Q: The target is a bacterial Imm33 domain-containing immunity protein.

Target sequence: MNNFGFVFATKMLVEGRRKVRFMYREQPDDHNDSGWRFFCGDEDQEYADNPDNIAIFDINTILEIDDSILPLLNSPFGTAFEREDENAPFEVSKDFAFDEEDD

Starting nanobody: QVQLVESGGGLVQAGGSLRLSCAASGRTSGIDIMGWYRQAPGKQRELVAAIGFGDPTRYGDFVKGRFTISRGNAKNTVYLQMNSLSVEDTAVYYCAAFALKIWLGRIRFDSDQDYWGQGTQVTVSS

Modelled complex:
Amino acid sequence: MNNFGFVFATKMLVEGRRKVRFMYREQPDDHNDSGWRFFCGDEDQEYADNPDNIAIFDINTILEIDDSILPLLNSPFGTAFEREDENAPFEVSKDFAFDEEDD
Amino acid sequence: QVQLVESGGGLVQAGGSLRLSCAASGRTSGIDIMGWYRQAPGKQRELVAAIGFGDPTRYGDFVKGRFTISRGNAKNTVYLQMNSLSVEDTAVYYCAAFALKIWLGRIRFDSDQDYWGQGTQVTVSS
């Protein structure tokens, strides 16, 4: 995917080669940001809220770890998916808030 | 606050090479992405190359394998090796660095902490 744009993922996911259990597509501010953010589900809130635990990756880096996300990558901005374990199908997450940033 | 200093620009003949350098100084914690953008007169800034802390590099479509971005031993310096230059590469080249903000689990760029260098002119003569 040559024009997909950057994705964000936790370093825990990529360095641990863990499957995706939560993903969402933010509306990007930057023309090089795909909007996708990926999590393995073992991140606690303190970890996930620390920008030093987040990095950019090529989408193919994530796909080499977990190709089950591929059918979901064309989902519109403002979509979130979750699953209970790495072998379950993804379900649409209705609880993830896409409110405007207050900062 | 972060200061970005570019060097290595100049005049070069078509087919030639240049190596650009950018050094970041100041409060660099929280900077995750550094890169090069360019702007020719009358055009919008466009991505040339970016490098993240993880593994990705990304290049603008016009690069076509001619340029390579790399990071120095400390993550505060990036380089752009530019080969096979053509007149269409003439532009001001800017180093950029981007900080993240996370709010209520949402990861976004913090537009108040986008850092830009002053730019270095690259001029390719035929």

A: All structures and binding changes described here are computed predictions, not laboratory observations.

Q: With each chain numbered sequentially, what happens with K to Q at position 101 and G to L at position 105 of the binder?

A: Predicted binding is far weaker, and neither edit is kept. Binder K101 has no consistent partner, while G105 makes a backbone hydrogen bond to target Y24. The candidate cannot be placed reliably on the target. Leucine may crowd a turn that needs glycine, but the two effects cannot be separated.

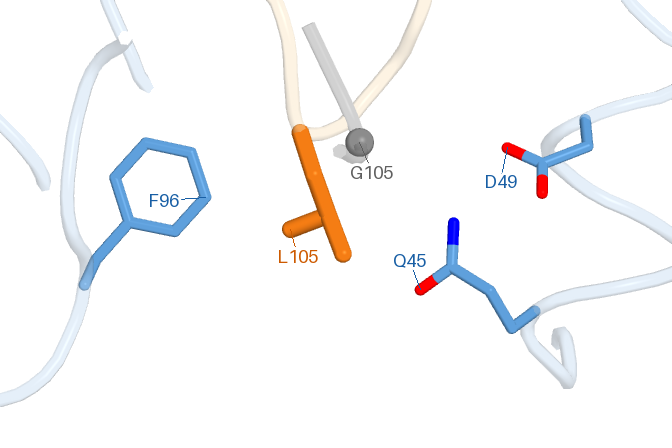
G to L at position 105, with the old residue gray, the new one orange and target Q45, D49 and F96 blue. Throughout, dashed lines are the polar contacts of just the one model drawn; the discussion ignores those that don't recur across predictions.

Q: What about P to Y at position 56?

A: It ranks better and becomes the best design so far. In CDR2, proline lies against target I56, F57 and D58, whereas tyrosine rests on F57. Binder R58 also gains a salt bridge to target D58, although binder D32 comes near the like-charged target D52. Aromatic packing and the new bridge plausibly outweigh that repulsion.

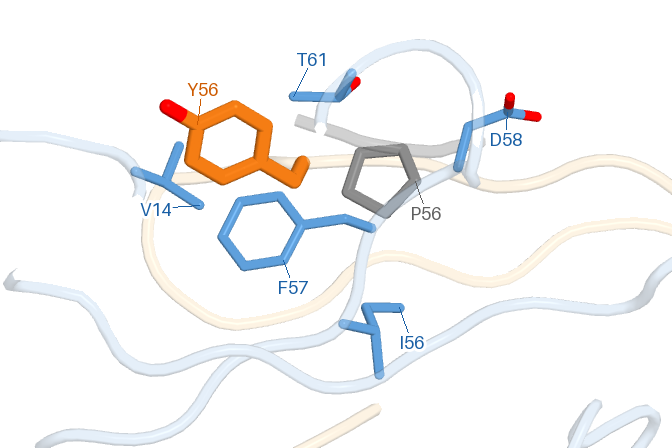
P to Y at position 56, with target I56, F57 and D58.

Q: And Y to S at position 56?

A: The modelled interaction gets weaker, so tyrosine stays. Serine touches target F57 and D58, but the binder shifts, and its I33 loses contact with target F8. A small side chain may hold this arrangement less well than a broad ring.

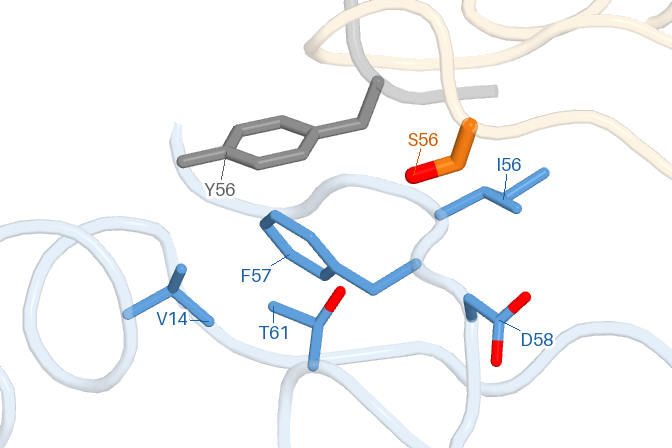
Y to S at position 56, near target F57 and D58.

Q: How does Y to K at position 56 fare?

A: It ranks far worse and is dropped. Where tyrosine sits against target F57, the lysine candidate has no dependable bound arrangement. A flexible, charged chain is probably a poor substitute beside that aromatic ring.

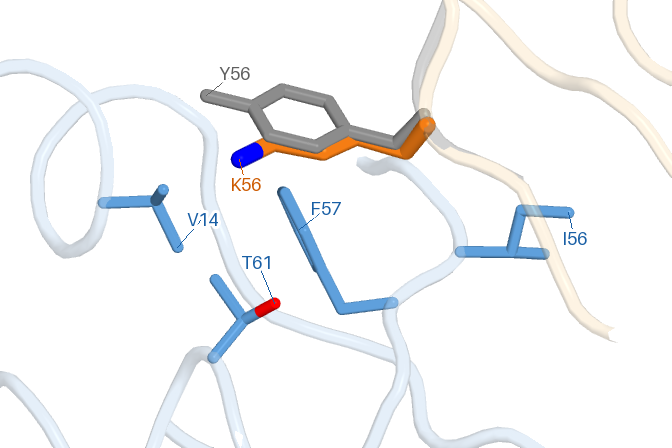
Y to K at position 56, overlaid on the earlier design's pose, with target V14, I56 and F57.

Q: What comes of F to R at position 53 with F to G at position 98?

A: Predicted binding is much weaker, so both are discarded. Beforehand, binder F53 leans on target K11 and binder F98 on target H31. Afterwards, the binder's placement is uncertain. Losing either ring could be responsible.

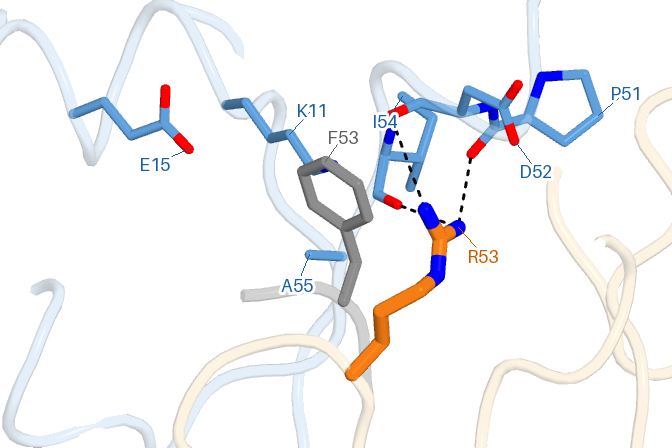
F to R at position 53, with target K11, E15, P51 and D52.

Q: And F to S at position 98 alone?

A: This also ranks far worse, and F98 stays. Its ring meets target H31, while the serine candidate yields no trustworthy complex. The ring may support the shape of CDR3 too, and its loss could be enough to explain the previous candidate.

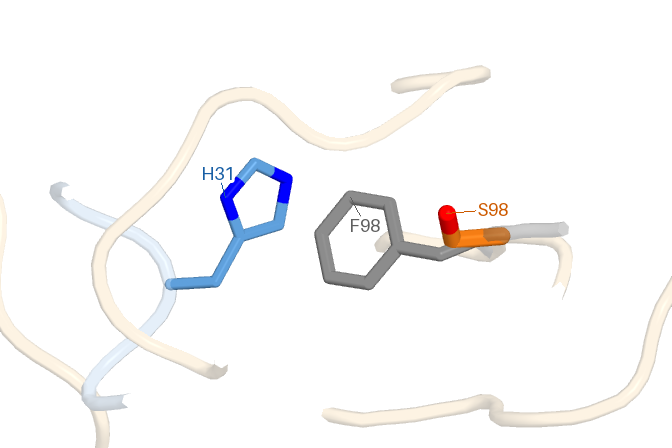
F to S at position 98, overlaid on the earlier design's pose, with target H31.

Q: What does F to Y at position 109 do?

A: The modelled interaction gets far weaker, so the edit is dropped. Binder F109 nestles among target F6, F8, H31 and D33, and with tyrosine no clear binding mode emerges. The only addition is a hydroxyl, which suggests the site lacks room or a suitable hydrogen-bond partner for it.

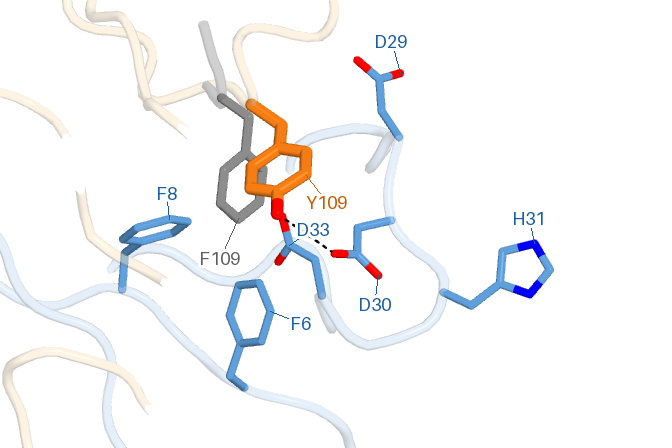
F to Y at position 109, among target F6, F8, H31 and D33.

Q: What about F to P at position 109?

A: Again predicted binding is far weaker, and F109 remains. The candidate's position is too uncertain to read contacts from. Proline probably cannot reach target F6 and F8 as the ring does, and it may distort the loop.

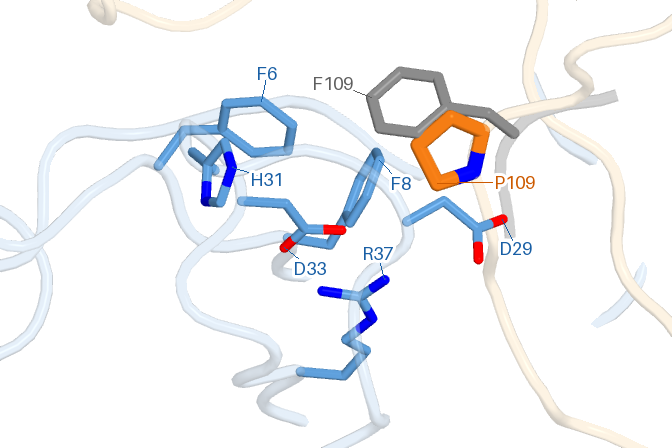
F to P at position 109, with target F6, F8, D33 and R37.

Q: How about W to R at position 103 with L to R at position 104?

A: The pair ranks better, and both are carried forward. Neither old side chain has a lasting target contact. Now binder R103 grazes target D49 and E101, and R104 makes a backbone hydrogen bond to D49. Target K11 also switches from binder F53 to Y56. Positive charges probably suit this acidic region better than unused hydrophobic groups, though neither edit can take the credit alone.

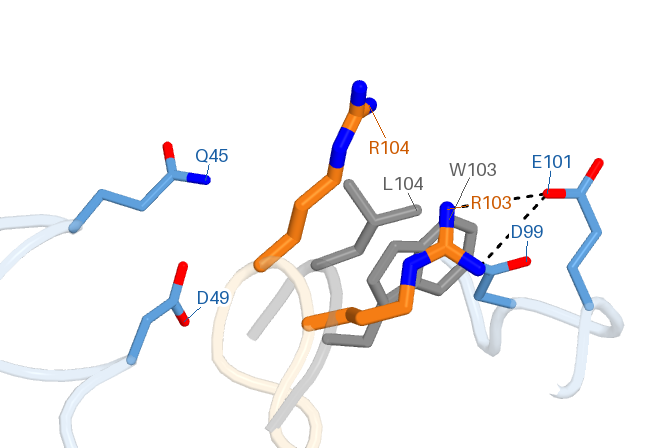
W to R at position 103 and L to R at position 104, with target Q45, D49, D99 and E101.

Q: What happens with F to K at position 53?

A: Predicted binding is stronger, making this the best design so far. Phenylalanine by now lies against target P51 and D52. Lysine keeps those contacts and adds a salt bridge to D52, the likely source of the gain. Binder I33 also picks up target I56, and binder L100 and I102 reach target I54.

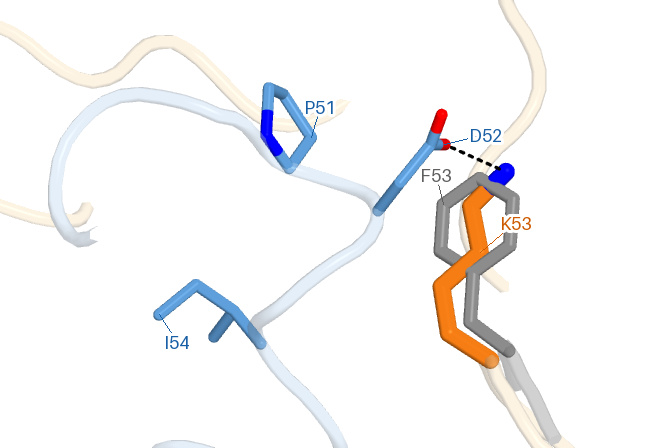
F to K at position 53, beside target P51, D52 and I54.

Q: And F to G at position 98 with F to P at position 109?

A: That candidate ranks far worse and is set aside. Glycine loses the contact with target H31. Proline only brushes target D33 and R37, giving up F6, F8 and H31. The binder shifts, and new backbone hydrogen bonds from its G54 and D55 to target I56 apparently cannot compensate. This fits the earlier results of replacing either ring.

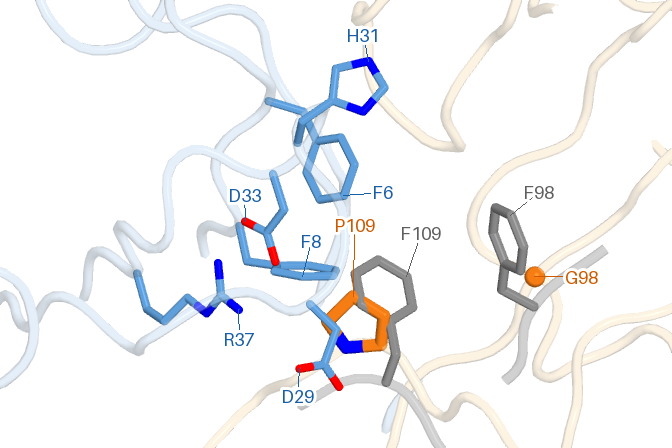
F to G at position 98 and F to P at position 109, with target F6, F8, H31 and D33.

Q: What does I to R at position 102 give?

A: A much weaker modelled interaction, so isoleucine stays. It fits against target D49, P51 and I54. Arginine gains a salt bridge to D49 and a hydrogen bond to the target's A48 backbone, but leaves P51, while binder L100 loses target I54. Compact hydrophobic packing seems to matter more here than charge pairing.

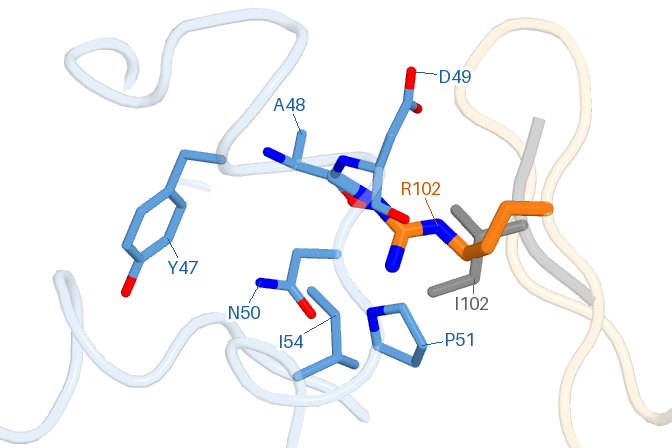
I to R at position 102, with target A48, D49, P51 and I54.

Q: What about Y to D at position 56 with L to F at position 100?

A: Predicted binding is far weaker, and neither is kept. In the best design so far, Y56 covers target K11, E15, A55 and F57 and hydrogen-bonds to E15. Aspartate trades these for contact with target I56, including a hydrogen bond to its backbone. Binder F100 keeps leucine's partners, target F8 and I54, and adds P51. Losing tyrosine is a plausible cause, given the other edits there, but the larger residue at 100 may contribute.

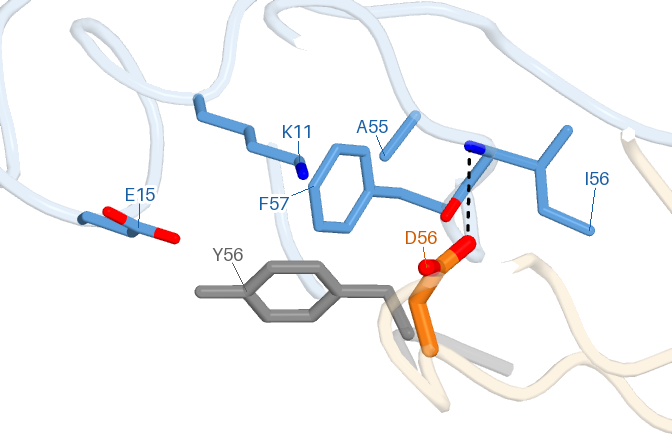
Y to D at position 56, with target K11, E15, A55, I56 and F57.

Q: How does G to M at position 52 compare?

A: It ranks about the same, so glycine is retained. Glycine only skims target I56, whereas methionine settles against A55 and I56. However, binder I33, K53 and L100 lose their packing against target I56, D52 and I54, respectively. The gains and losses may cancel.

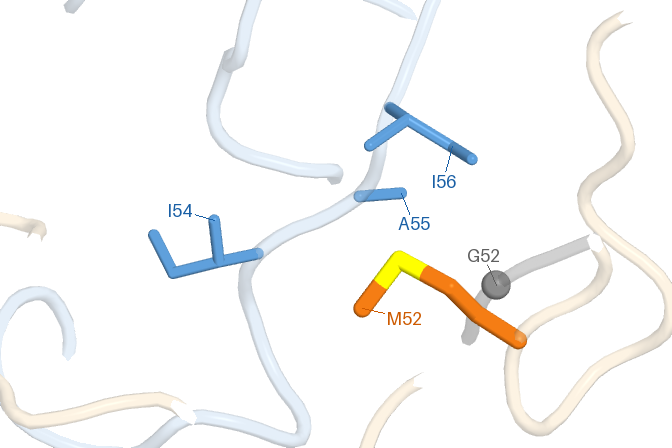
G to M at position 52, near target I54, A55 and I56.

Q: And I to L at position 33?

A: The modelled interaction gets weaker, and I33 stays. This CDR1 isoleucine spans target F8 and I56, while leucine touches only I56. The two are the same size, so where the side chain branches probably matters.

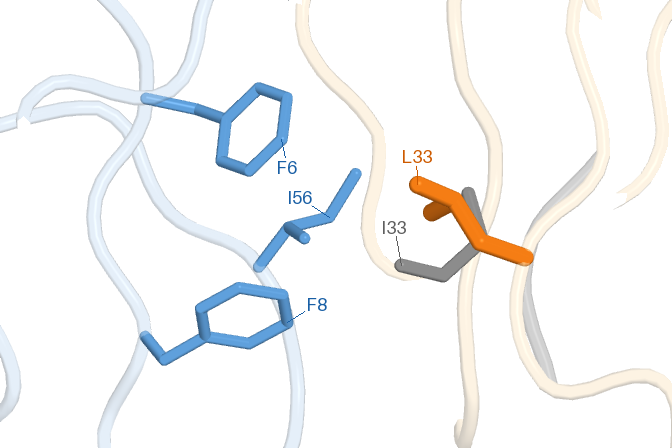
I to L at position 33, with target F6, F8 and I56.

Q: What comes of R to V at position 58?

A: Predicted binding is stronger, and the edit is kept. Arginine touches target F6 and forms a salt bridge with target D58. Valine gives up the bridge but sits against target F6, I56 and F57. In the binder's framework, L47 gains target F6, and Y37 moves its hydrogen bond from the target's H31 backbone to D30. Binder F98 loses H31, and binder R108 loses a salt bridge to target D102. A closer hydrophobic fit seems to outweigh those losses.

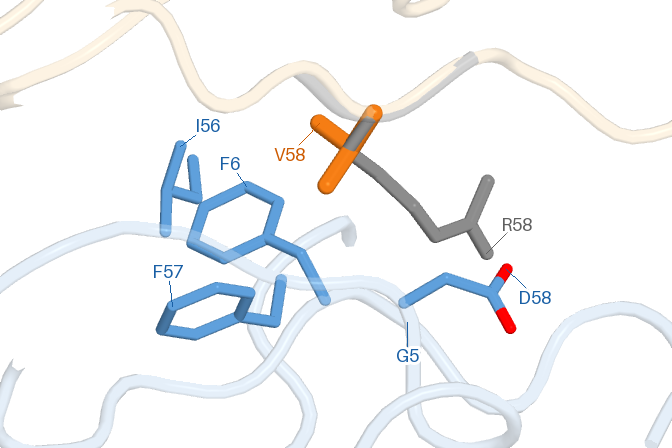
R to V at position 58, with target F6, I56, F57 and D58.

Q: Which design is best overall?

A: The one combining F to K at position 53, P to Y at position 56, R to V at position 58, W to R at position 103 and L to R at position 104. It ranks far better than the start, and its interface is predicted with confidence.

Its sequence: QVQLVESGGGLVQAGGSLRLSCAASGRTSGIDIMGWYRQAPGKQRELVAAIGKGDYTVYGDFVKGRFTISRGNAKNTVYLQMNSLSVEDTAVYYCAAFALKIRRGRIRFDSDQDYWGQGTQVTVSS

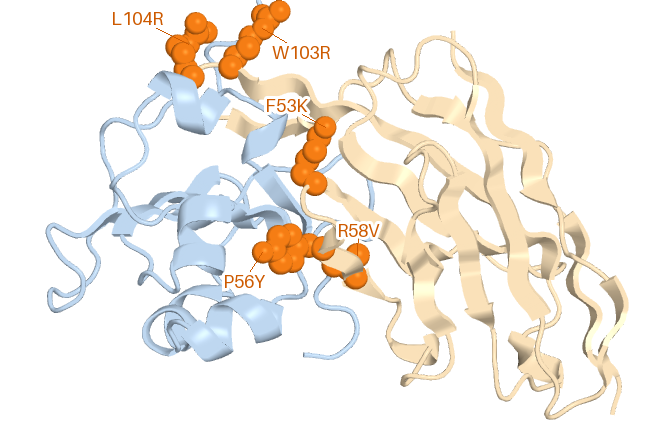
The whole final complex, with the target pale blue, the binder pale orange and side chains that differ from the start as orange spheres.

Q: What does this target want from a binder?

A: The predictions favor closely fitted hydrophobic side chains over target F6, F8, I54, I56 and F57, supplied by binder I33, V58, L100, I102, I107 and F109. Tyrosine suits binder position 56, offering broad packing and a hydrogen bond to target E15. Around this core they favor positive charge, with binder K53, R104 and R106 pairing with target D52, E100 and E26, respectively.

They disfavor small or charged replacements for binder Y56, arginine at 102, proline at 109, and even modest changes such as leucine at 33 or tyrosine at 109. Binder F98 appears worth keeping, perhaps for loop support, as does G105 with its backbone hydrogen bonds, although it is never edited alone. Salt bridges seem to help predicted binding when they add to the packing, but not when they displace it.